# Nanobody design against large ribosomal subunit protein uL29

Target, large ribosomal subunit protein uL29: MAILKASEIRELSVEEMKGKIAELKRELMKEGVNKSTGGAPSNPGKISETKRTIARILTIMKEKEAQAENA

Starting nanobody, numbered sequentially along the chain: QVQLQESGGGLVQAGGSLRLSCAASERSPRINAVGWFRQAPGREREFLAQIRWFGDTTYYAESVKDRTTISRDNAKNTVYLEMNNLNADDTGIYFCAASRSIRVTSVADANYWGQGTQVTVSS

Folding the sequences together gives this model.
Amino acid sequence: MAILKASEIRELSVEEMKGKIAELKRELMKEGVNKSTGGAPSNPGKISETKRTIARILTIMKEKEAQAENA
Amino acid sequence: QVQLQESGGGLVQAGGSLRLSCAASERSPRINAVGWFRQAPGREREFLAQIRWFGDTTYYAESVKDRTTISRDNAKNTVYLEMNNLNADDTGIYFCAASRSIRVTSVADANYWGQGTQVTVSS
């Protein structure tokens, strides 16, 4: 159930990566509101994959910065 | 589950333009690209254009790129296709497609399809 694979993330521009992170953070905020009102998350595996995807994007952004220094 | 609904088809005069809309029922973080295809009578579905769901990166089929524009309105969860200088060969059913991949340039890439909207070009 991957939202984005690492290979796909590497094809994105940094601007697109930031946009996807913003989208995913908004999704996590929706799940936090549901918990606050006493509701259960609709899909706990979705929350975990969303957090993992954000981390994966951040890692790849750092890799791109390191590669640019070698140019 | 996301559902796609095309609109804007109909009868168009040769030399005219089409402006199609594809409304998505919801914004899903699993949808990464949206594109347009068409199917002329007796032919296979043909890629026309795609746009990424979370950015402005676009890609067009070479045969139509000089007269075609794809765009998106995030507030409406809607993707638009504009094509100018139509001729009889543009007659067909136009489909919206969405993908979990960042590319939807082939039928195999698509995970969701709209029902299609008929465009007929008369002389």

All structures and binding outcomes here come from prediction rather than measurement.

## Trial 1: N32→I/F54→Q/T57→H/S101→E

Predicted effect of N32→I/F54→Q/T57→H/S101→E: strongly affinity-reducing relative to the template, the best design so far, which is at first the starting nanobody. The variant has no reliable placement on the target.

In the template, N32 in CDR1 hydrogen-bonds to target K20 and the I3 backbone, while F54 in CDR2 rests against target L12, E16 and K20. Binder T57 and S101 hydrogen-bond to target E16 and E8, respectively. Isoleucine lacks asparagine's polar group, glutamine lacks the ring, and E101 could repel E8, but these effects cannot be separated.

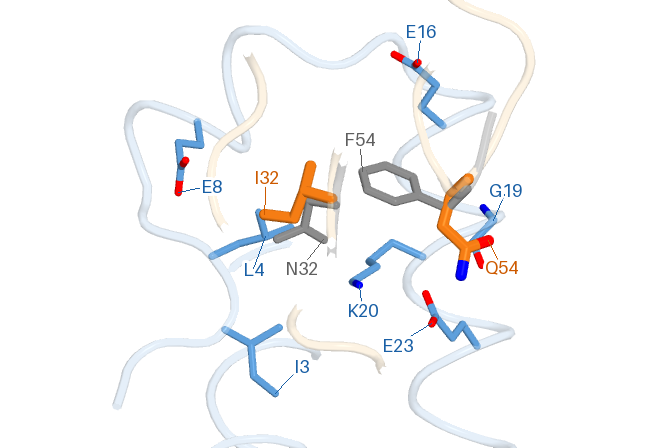
F54→Q and N32→I laid onto the template's pose near target I3, L4, E16 and K20, with old side chains gray, new ones orange and target residues blue. Here and below, any dashes link polar atoms that lie close in one sampled model; the description keeps to bonds found in a majority of the models.

## Trial 2: F54→L/G55→R/T57→H/I102→S

Following F54→L/G55→R/T57→H/I102→S, the binder is predicted to bind more weakly, and its position is uncertain. Template I102 in CDR3 lies against target E8, E11 and L12, with a backbone hydrogen bond to E8. Shrinking both I102 and F54 may leave L12 poorly covered. G55 only grazes target E16, and arginine there, despite its complementary charge, does not rescue the set.

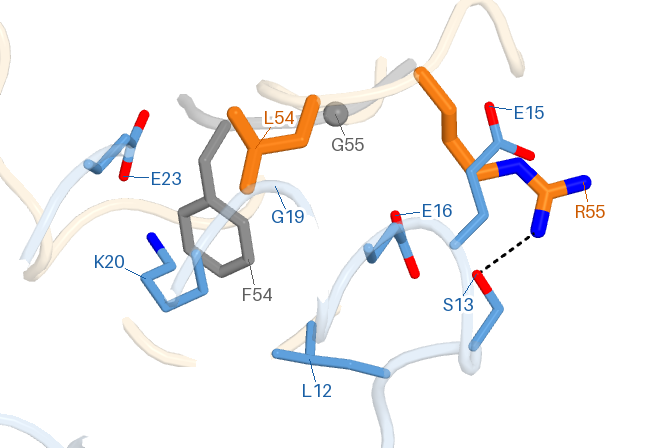
F54→L and G55→R near target L12, E15, E16 and K20.

## Trial 3: P29→E/R30→Y/R52→D/T57→K

Set against the template, P29→E/R30→Y/R52→D/T57→K is far inferior in predicted binding and yields no dependable complex. In CDR1, template P29 touches target E27 and K46, and R30 hydrogen-bonds to the target M1 backbone. In CDR2, R52 forms a salt bridge with target E16. The new acids at 29 and 52 could face like charges, though no individual change can be blamed.

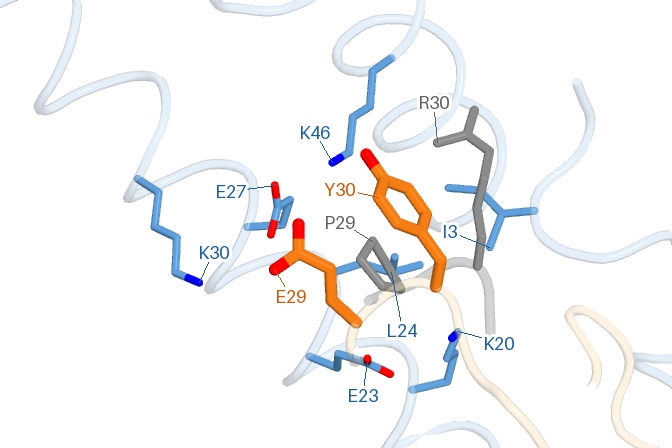
P29→E and R30→Y laid onto the template's pose near target I3, K20, E27 and K46.

## Trial 4: R27→Y/R103→L

Per the model, R27→Y/R103→L probably impairs recognition of the target, leaving the binding mode unresolved. The template has salt bridges from R27 in CDR1 to target E23 and from R103 in CDR3 to target E11. Neither replacement is charged, which suggests that at least one of these pairings matters.

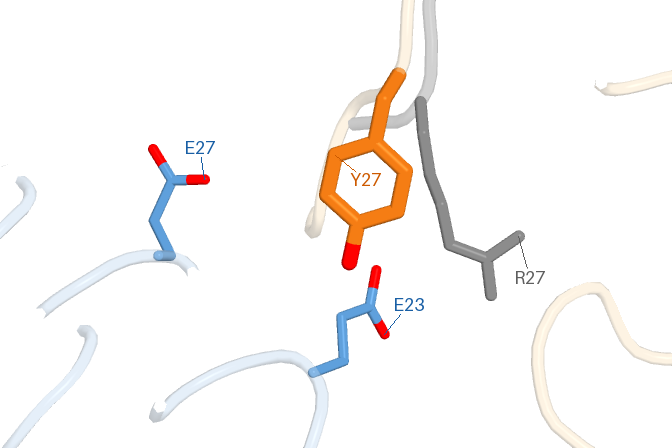
R27→Y laid onto the template's pose beside target E23 and E27.

## Trial 5: R30→K

Predicted effect of R30→K: about affinity-neutral. Arginine hydrogen-bonds to the target M1 backbone and leans on I3, whereas lysine only brushes both. The hydrogen bond therefore seems to contribute little. The template keeps R30.

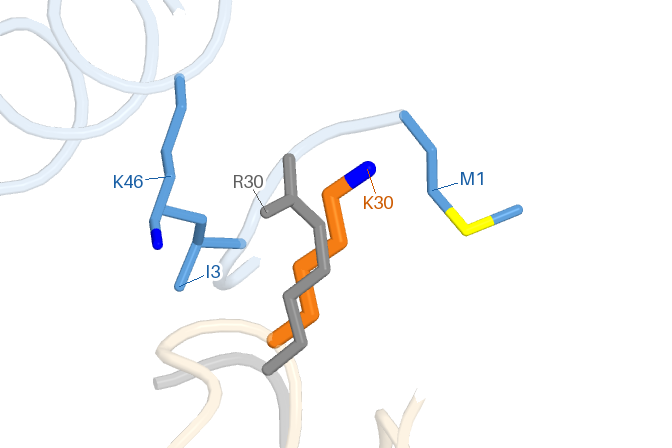
R30→K beside target M1, I3 and K46.

## Trial 6: R52→D/S101→R

After R52→D/S101→R, predicted binding is much weaker, with no trustworthy arrangement of the chains. Aspartate replaces the binder's salt-bridge partner for target E16 with a like charge. Arginine at 101 could in principle pair with target E8, but is far bulkier than the serine bonded there. Either change may contribute.

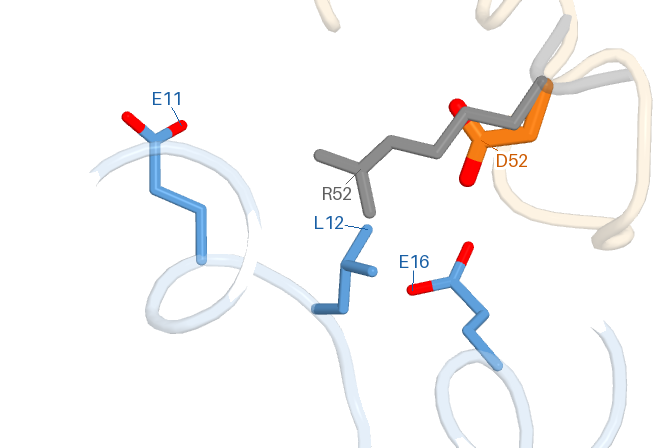
R52→D laid onto the template's pose near target E11, L12 and E16.

## Trial 7: R52→P

The R52→P variant compares unfavorably with the template in predicted binding, and cannot be placed with confidence. This trial isolates binder position 52. Proline offers neither the charge that pairs with target E16 nor the long side chain that lies along L12, and it may also distort CDR2.

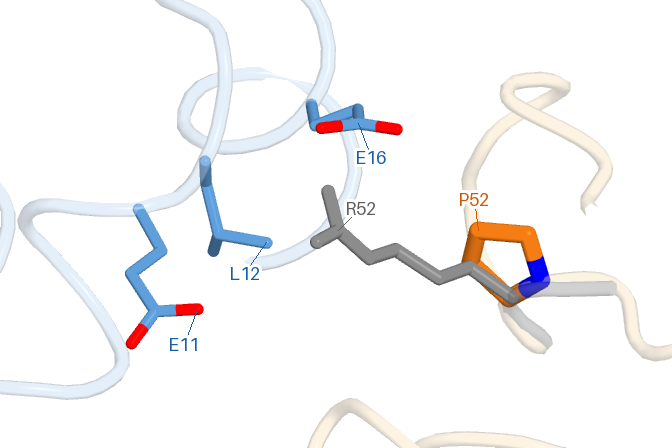
R52→P near target E11, L12 and E16.

## Trial 8: R30→Y

According to the model, R30→Y probably enhances recognition of the target. The hydrogen bond to the target M1 backbone goes, and the tyrosine settles against M1, A2, I3 and K46. A broad ring plausibly suits this largely nonpolar N-terminal patch better than arginine or lysine, and it removes a positive charge near K46. Y30 enters the template.

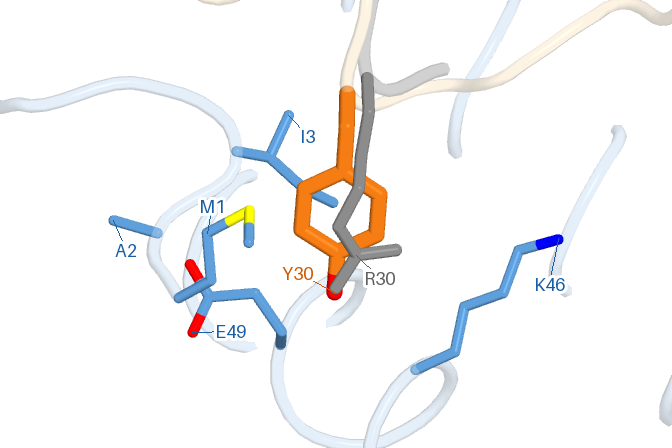
R30→Y among target M1, A2, I3 and K46.

## Trial 9: Y30→S/R100→H/I102→L/R103→S

Predicted effect of Y30→S/R100→H/I102→L/R103→S: strongly affinity-reducing, with no credible bound structure. The serines remove the ring at the target's N-terminus and the charge facing target E11. The other changes reshape binder R100, which touches target M1, and I102, which touches E8, E11 and L12. The loss could arise in CDR1, CDR3 or both.

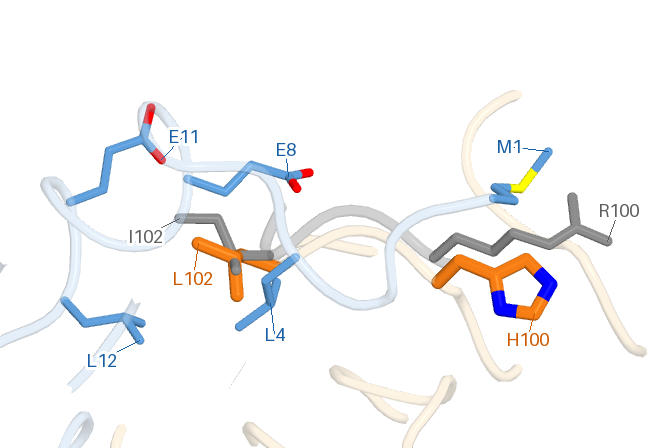
I102→L and R100→H near target M1, E8, E11 and L12.

## Trial 10: S101→N

With S101→N, the binder is expected to bind about as strongly as before. Serine's hydrogen bond to target E8 gives way to a glancing contact, so that bond appears dispensable, perhaps because the neighboring I102 backbone also bonds to E8 in the template. S101 stays.

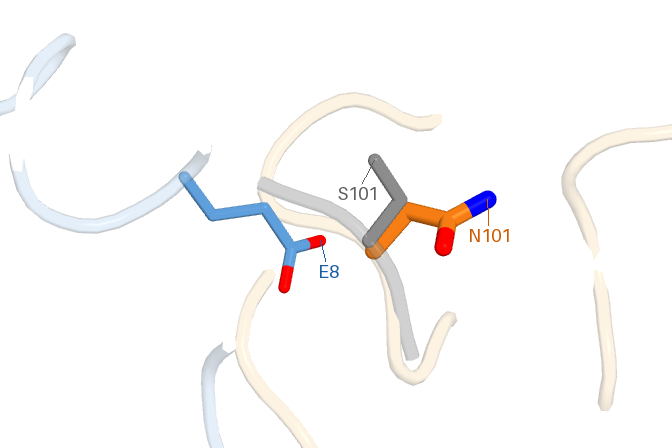
S101→N beside target E8.

## Trial 11: Y30→R/R52→K/F54→L/S101→N

Compared with the template, Y30→R/R52→K/F54→L/S101→N is computed to bind far less well, and its orientation is undetermined. Reverting Y30 gives up the gain of trial 8, while S101→N is tolerated alone. Suspicion also falls on CDR2, where lysine and leucine preserve charge and hydrophobicity but may not reproduce the fit against target L12 and E16.

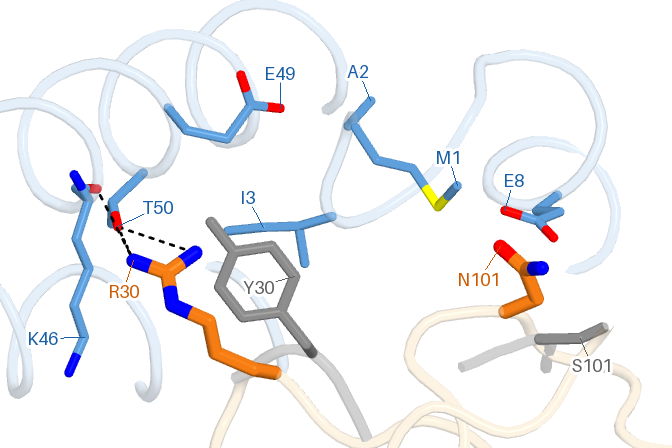
Y30→R and S101→N near target M1, I3, E8 and K46.

## Trial 12: F54→E

The model indicates that F54→E probably impairs recognition severely. Phenylalanine covers target L12, E16 and K20. Glutamate instead touches G19 and brings its negative charge close to target E23. CDR1 also suffers: P29 loses target I3 and K46, and Y30 loses M1. Lost nonpolar contact and repulsion together may shift the whole binder.

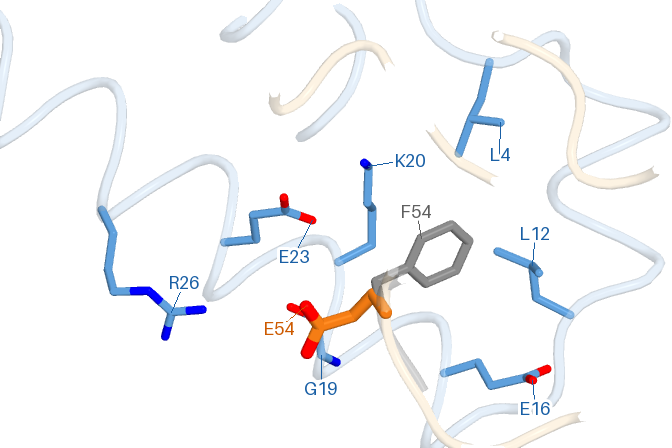
F54→E near target L12, E16, G19, K20 and E23.

## Trial 13: Y30→R/N32→V

Predicted effect of Y30→R/N32→V: strongly affinity-reducing, with no well-defined complex. Besides losing the Y30 ring, the binder gets a valine whose side chain cannot make N32's hydrogen bonds to target K20 and the I3 backbone. Since the starting design docks with R30, valine is the likelier cause of the uncertain placement.

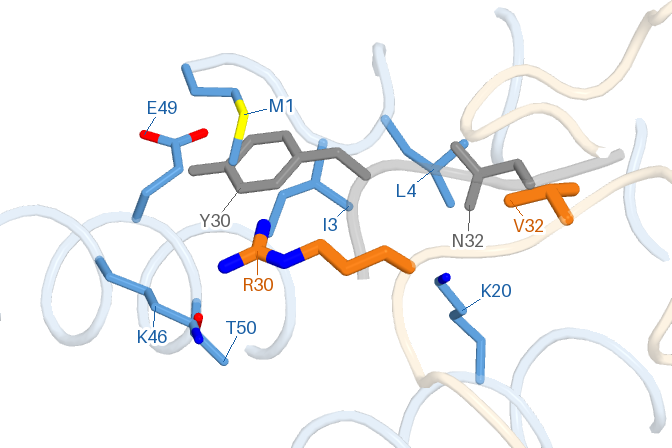
Y30→R and N32→V near target M1, I3, L4 and K20.

## Trial 14: T57→V

Following T57→V, predicted binding is essentially unchanged. Valine has nearly threonine's shape without the hydroxyl, and it trades the hydrogen bond to target E16 for simple contact. Binder R52 seems to be the more important partner for E16. The template retains T57.

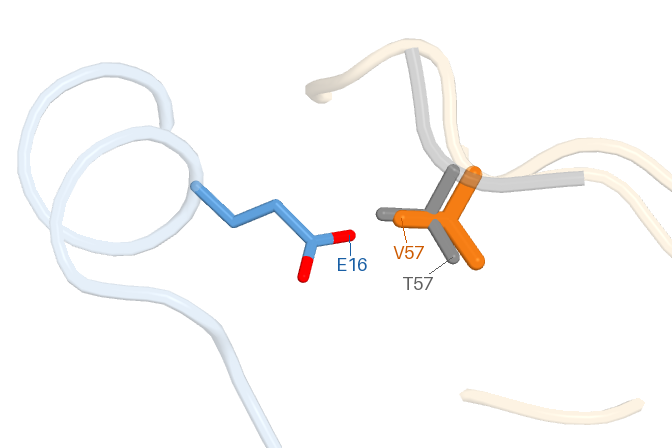
T57→V beside target E16.

## Trial 15: N32→A

Against the template, the N32→A variant shows far poorer predicted binding and no convincing docking. Alanine removes the amide that bonds to target K20 and the I3 backbone, along with bulk that meets L4. This single change agrees with the sets containing isoleucine or valine here, suggesting that the site needs asparagine's polarity as well as its size.

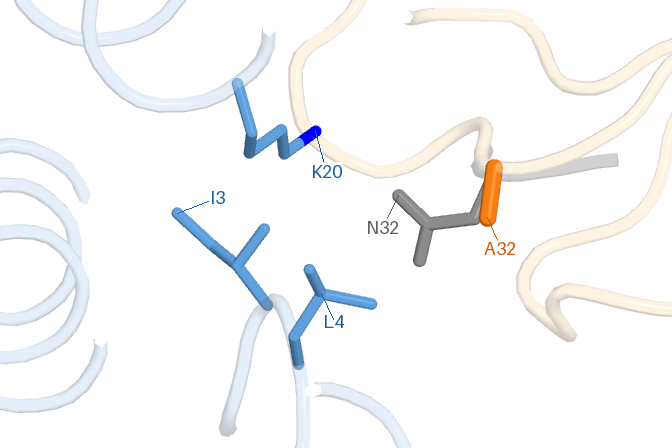
N32→A near target I3, L4 and K20.

## Trial 16: Y30→R/F54→Y/T57→Y/R103→K

Per the model, Y30→R/F54→Y/T57→Y/R103→K probably improves recognition of the target. Y54 keeps the ring against target L12, E16 and K20 and also reaches G19, while K103 preserves the salt bridge with E11. Elsewhere contact thins: R30 only skims target M1, A2, I3 and E49, and Y57 skims E16. Binder N32 loses its bond to the I3 backbone, and R100 leaves M1.

Y54 is a plausible contributor, but no change is isolated, and the contacts do not fully explain the gain. All four changes enter the template.

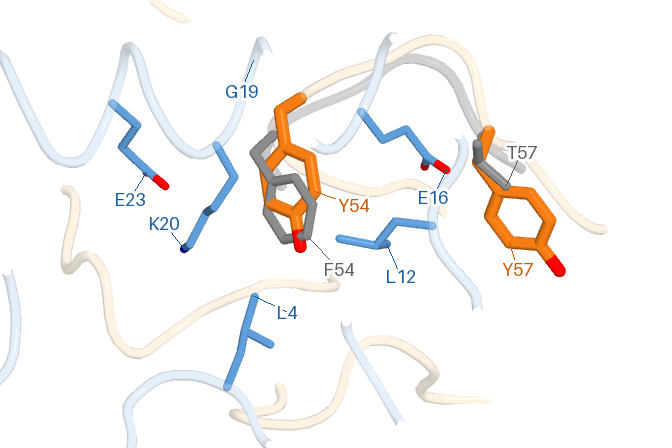
F54→Y and T57→Y near target L12, E16, G19 and K20.

## Trial 17: S101→N

Predicted effect of S101→N on this template: about affinity-neutral. As in trial 10, asparagine gives up the hydrogen bond and makes only faint contact with target E8. The tolerance holds in both backgrounds, and S101 is kept.

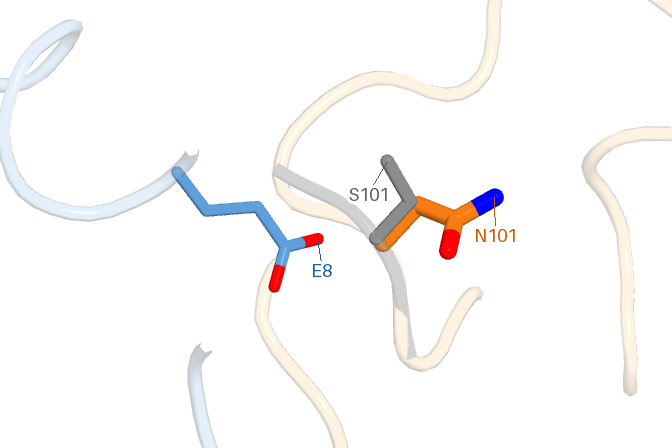
S101→N next to target E8.

## Trial 18: I102→R

After I102→R, the binder is predicted to bind much more weakly, with no reliable position on the target. Nearby target E8 and E11 might seem to invite a positive charge. However, isoleucine fits against these residues and the nonpolar L12, and a long, charged side chain probably disrupts that fit, perhaps along with the backbone hydrogen bond to E8.

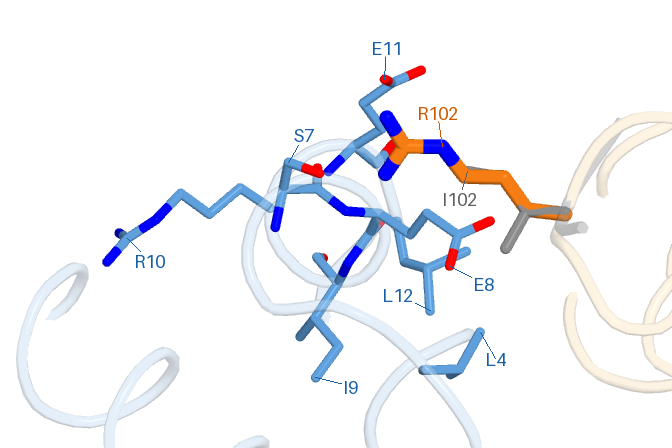
I102→R laid onto the template's pose near target L4, E8, E11 and L12.

## Trial 19: P29→V/R30→Y

Set against the template, P29→V/R30→Y is superior in predicted binding. In this template, P29 touches target E27 and bonds to K20 through its backbone. Valine retains both interactions and extends to I3, E23, L24 and K46. Y30 again covers target M1, A2, I3 and K46, and binder R100 regains M1.

The two side chains appear to form a continuous surface over I3 and K46. Y30 helps alone in trial 8, whereas V29's own contribution is untested. Both changes are carried forward.

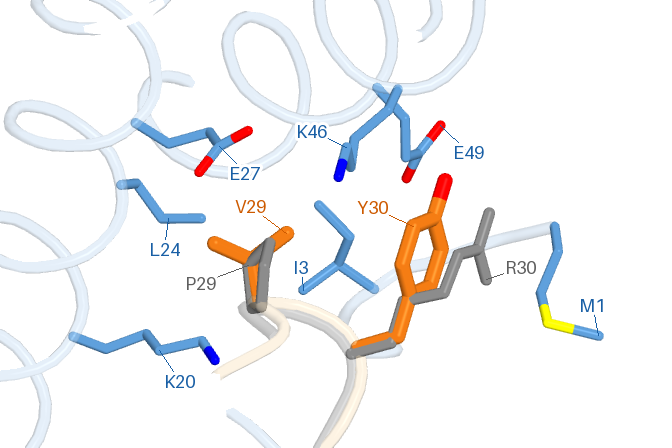
P29→V and R30→Y near target M1, I3, L24, E27 and K46.

## The resulting design

The best design overall is that of trial 19, which differs from the start by P29→V/R30→Y/F54→Y/T57→Y/R103→K. Its predicted binding is far better than the starting nanobody's, and its interface is modelled with confidence.

Final sequence: QVQLQESGGGLVQAGGSLRLSCAASERSVYINAVGWFRQAPGREREFLAQIRWYGDYTYYAESVKDRTTISRDNAKNTVYLEMNNLNADDTGIYFCAASRSIKVTSVADANYWGQGTQVTVSS

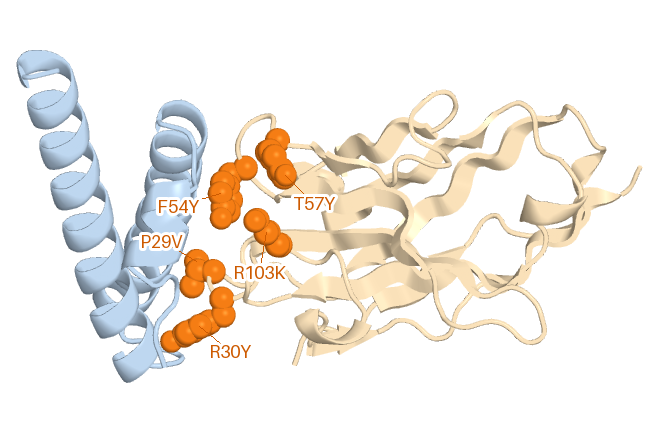
The final complex, with the target pale blue, the binder pale orange and side chains that differ from the start as orange spheres.

## What this target wants from a binder

In CDR1, the predictions favor tyrosine at 30 over the target's N-terminal residues and K46, with valine at 29 as a compatible neighbor reaching I3 and L24. They favor keeping N32, which hydrogen-bonds to target K20 and touches L4.

Around target L12, they favor an aromatic ring at binder 54, with tyrosine in the best design, and isoleucine at 102. Positive side chains meet the target's helical glutamates: binder R52 pairs with E16, R27 with E23, and lysine or arginine at 103 with E11. The evidence for 27 and 103 comes only from combined changes. The side-chain hydrogen bonds at 57 and 101 appear optional.

The predictions disfavor nonpolar replacements for N32, glutamate at 54, proline at 52 and arginine at 102, and every set with aspartate at 52 fares poorly. Positive charge appears useful where it forms a salt bridge without displacing a nonpolar contact.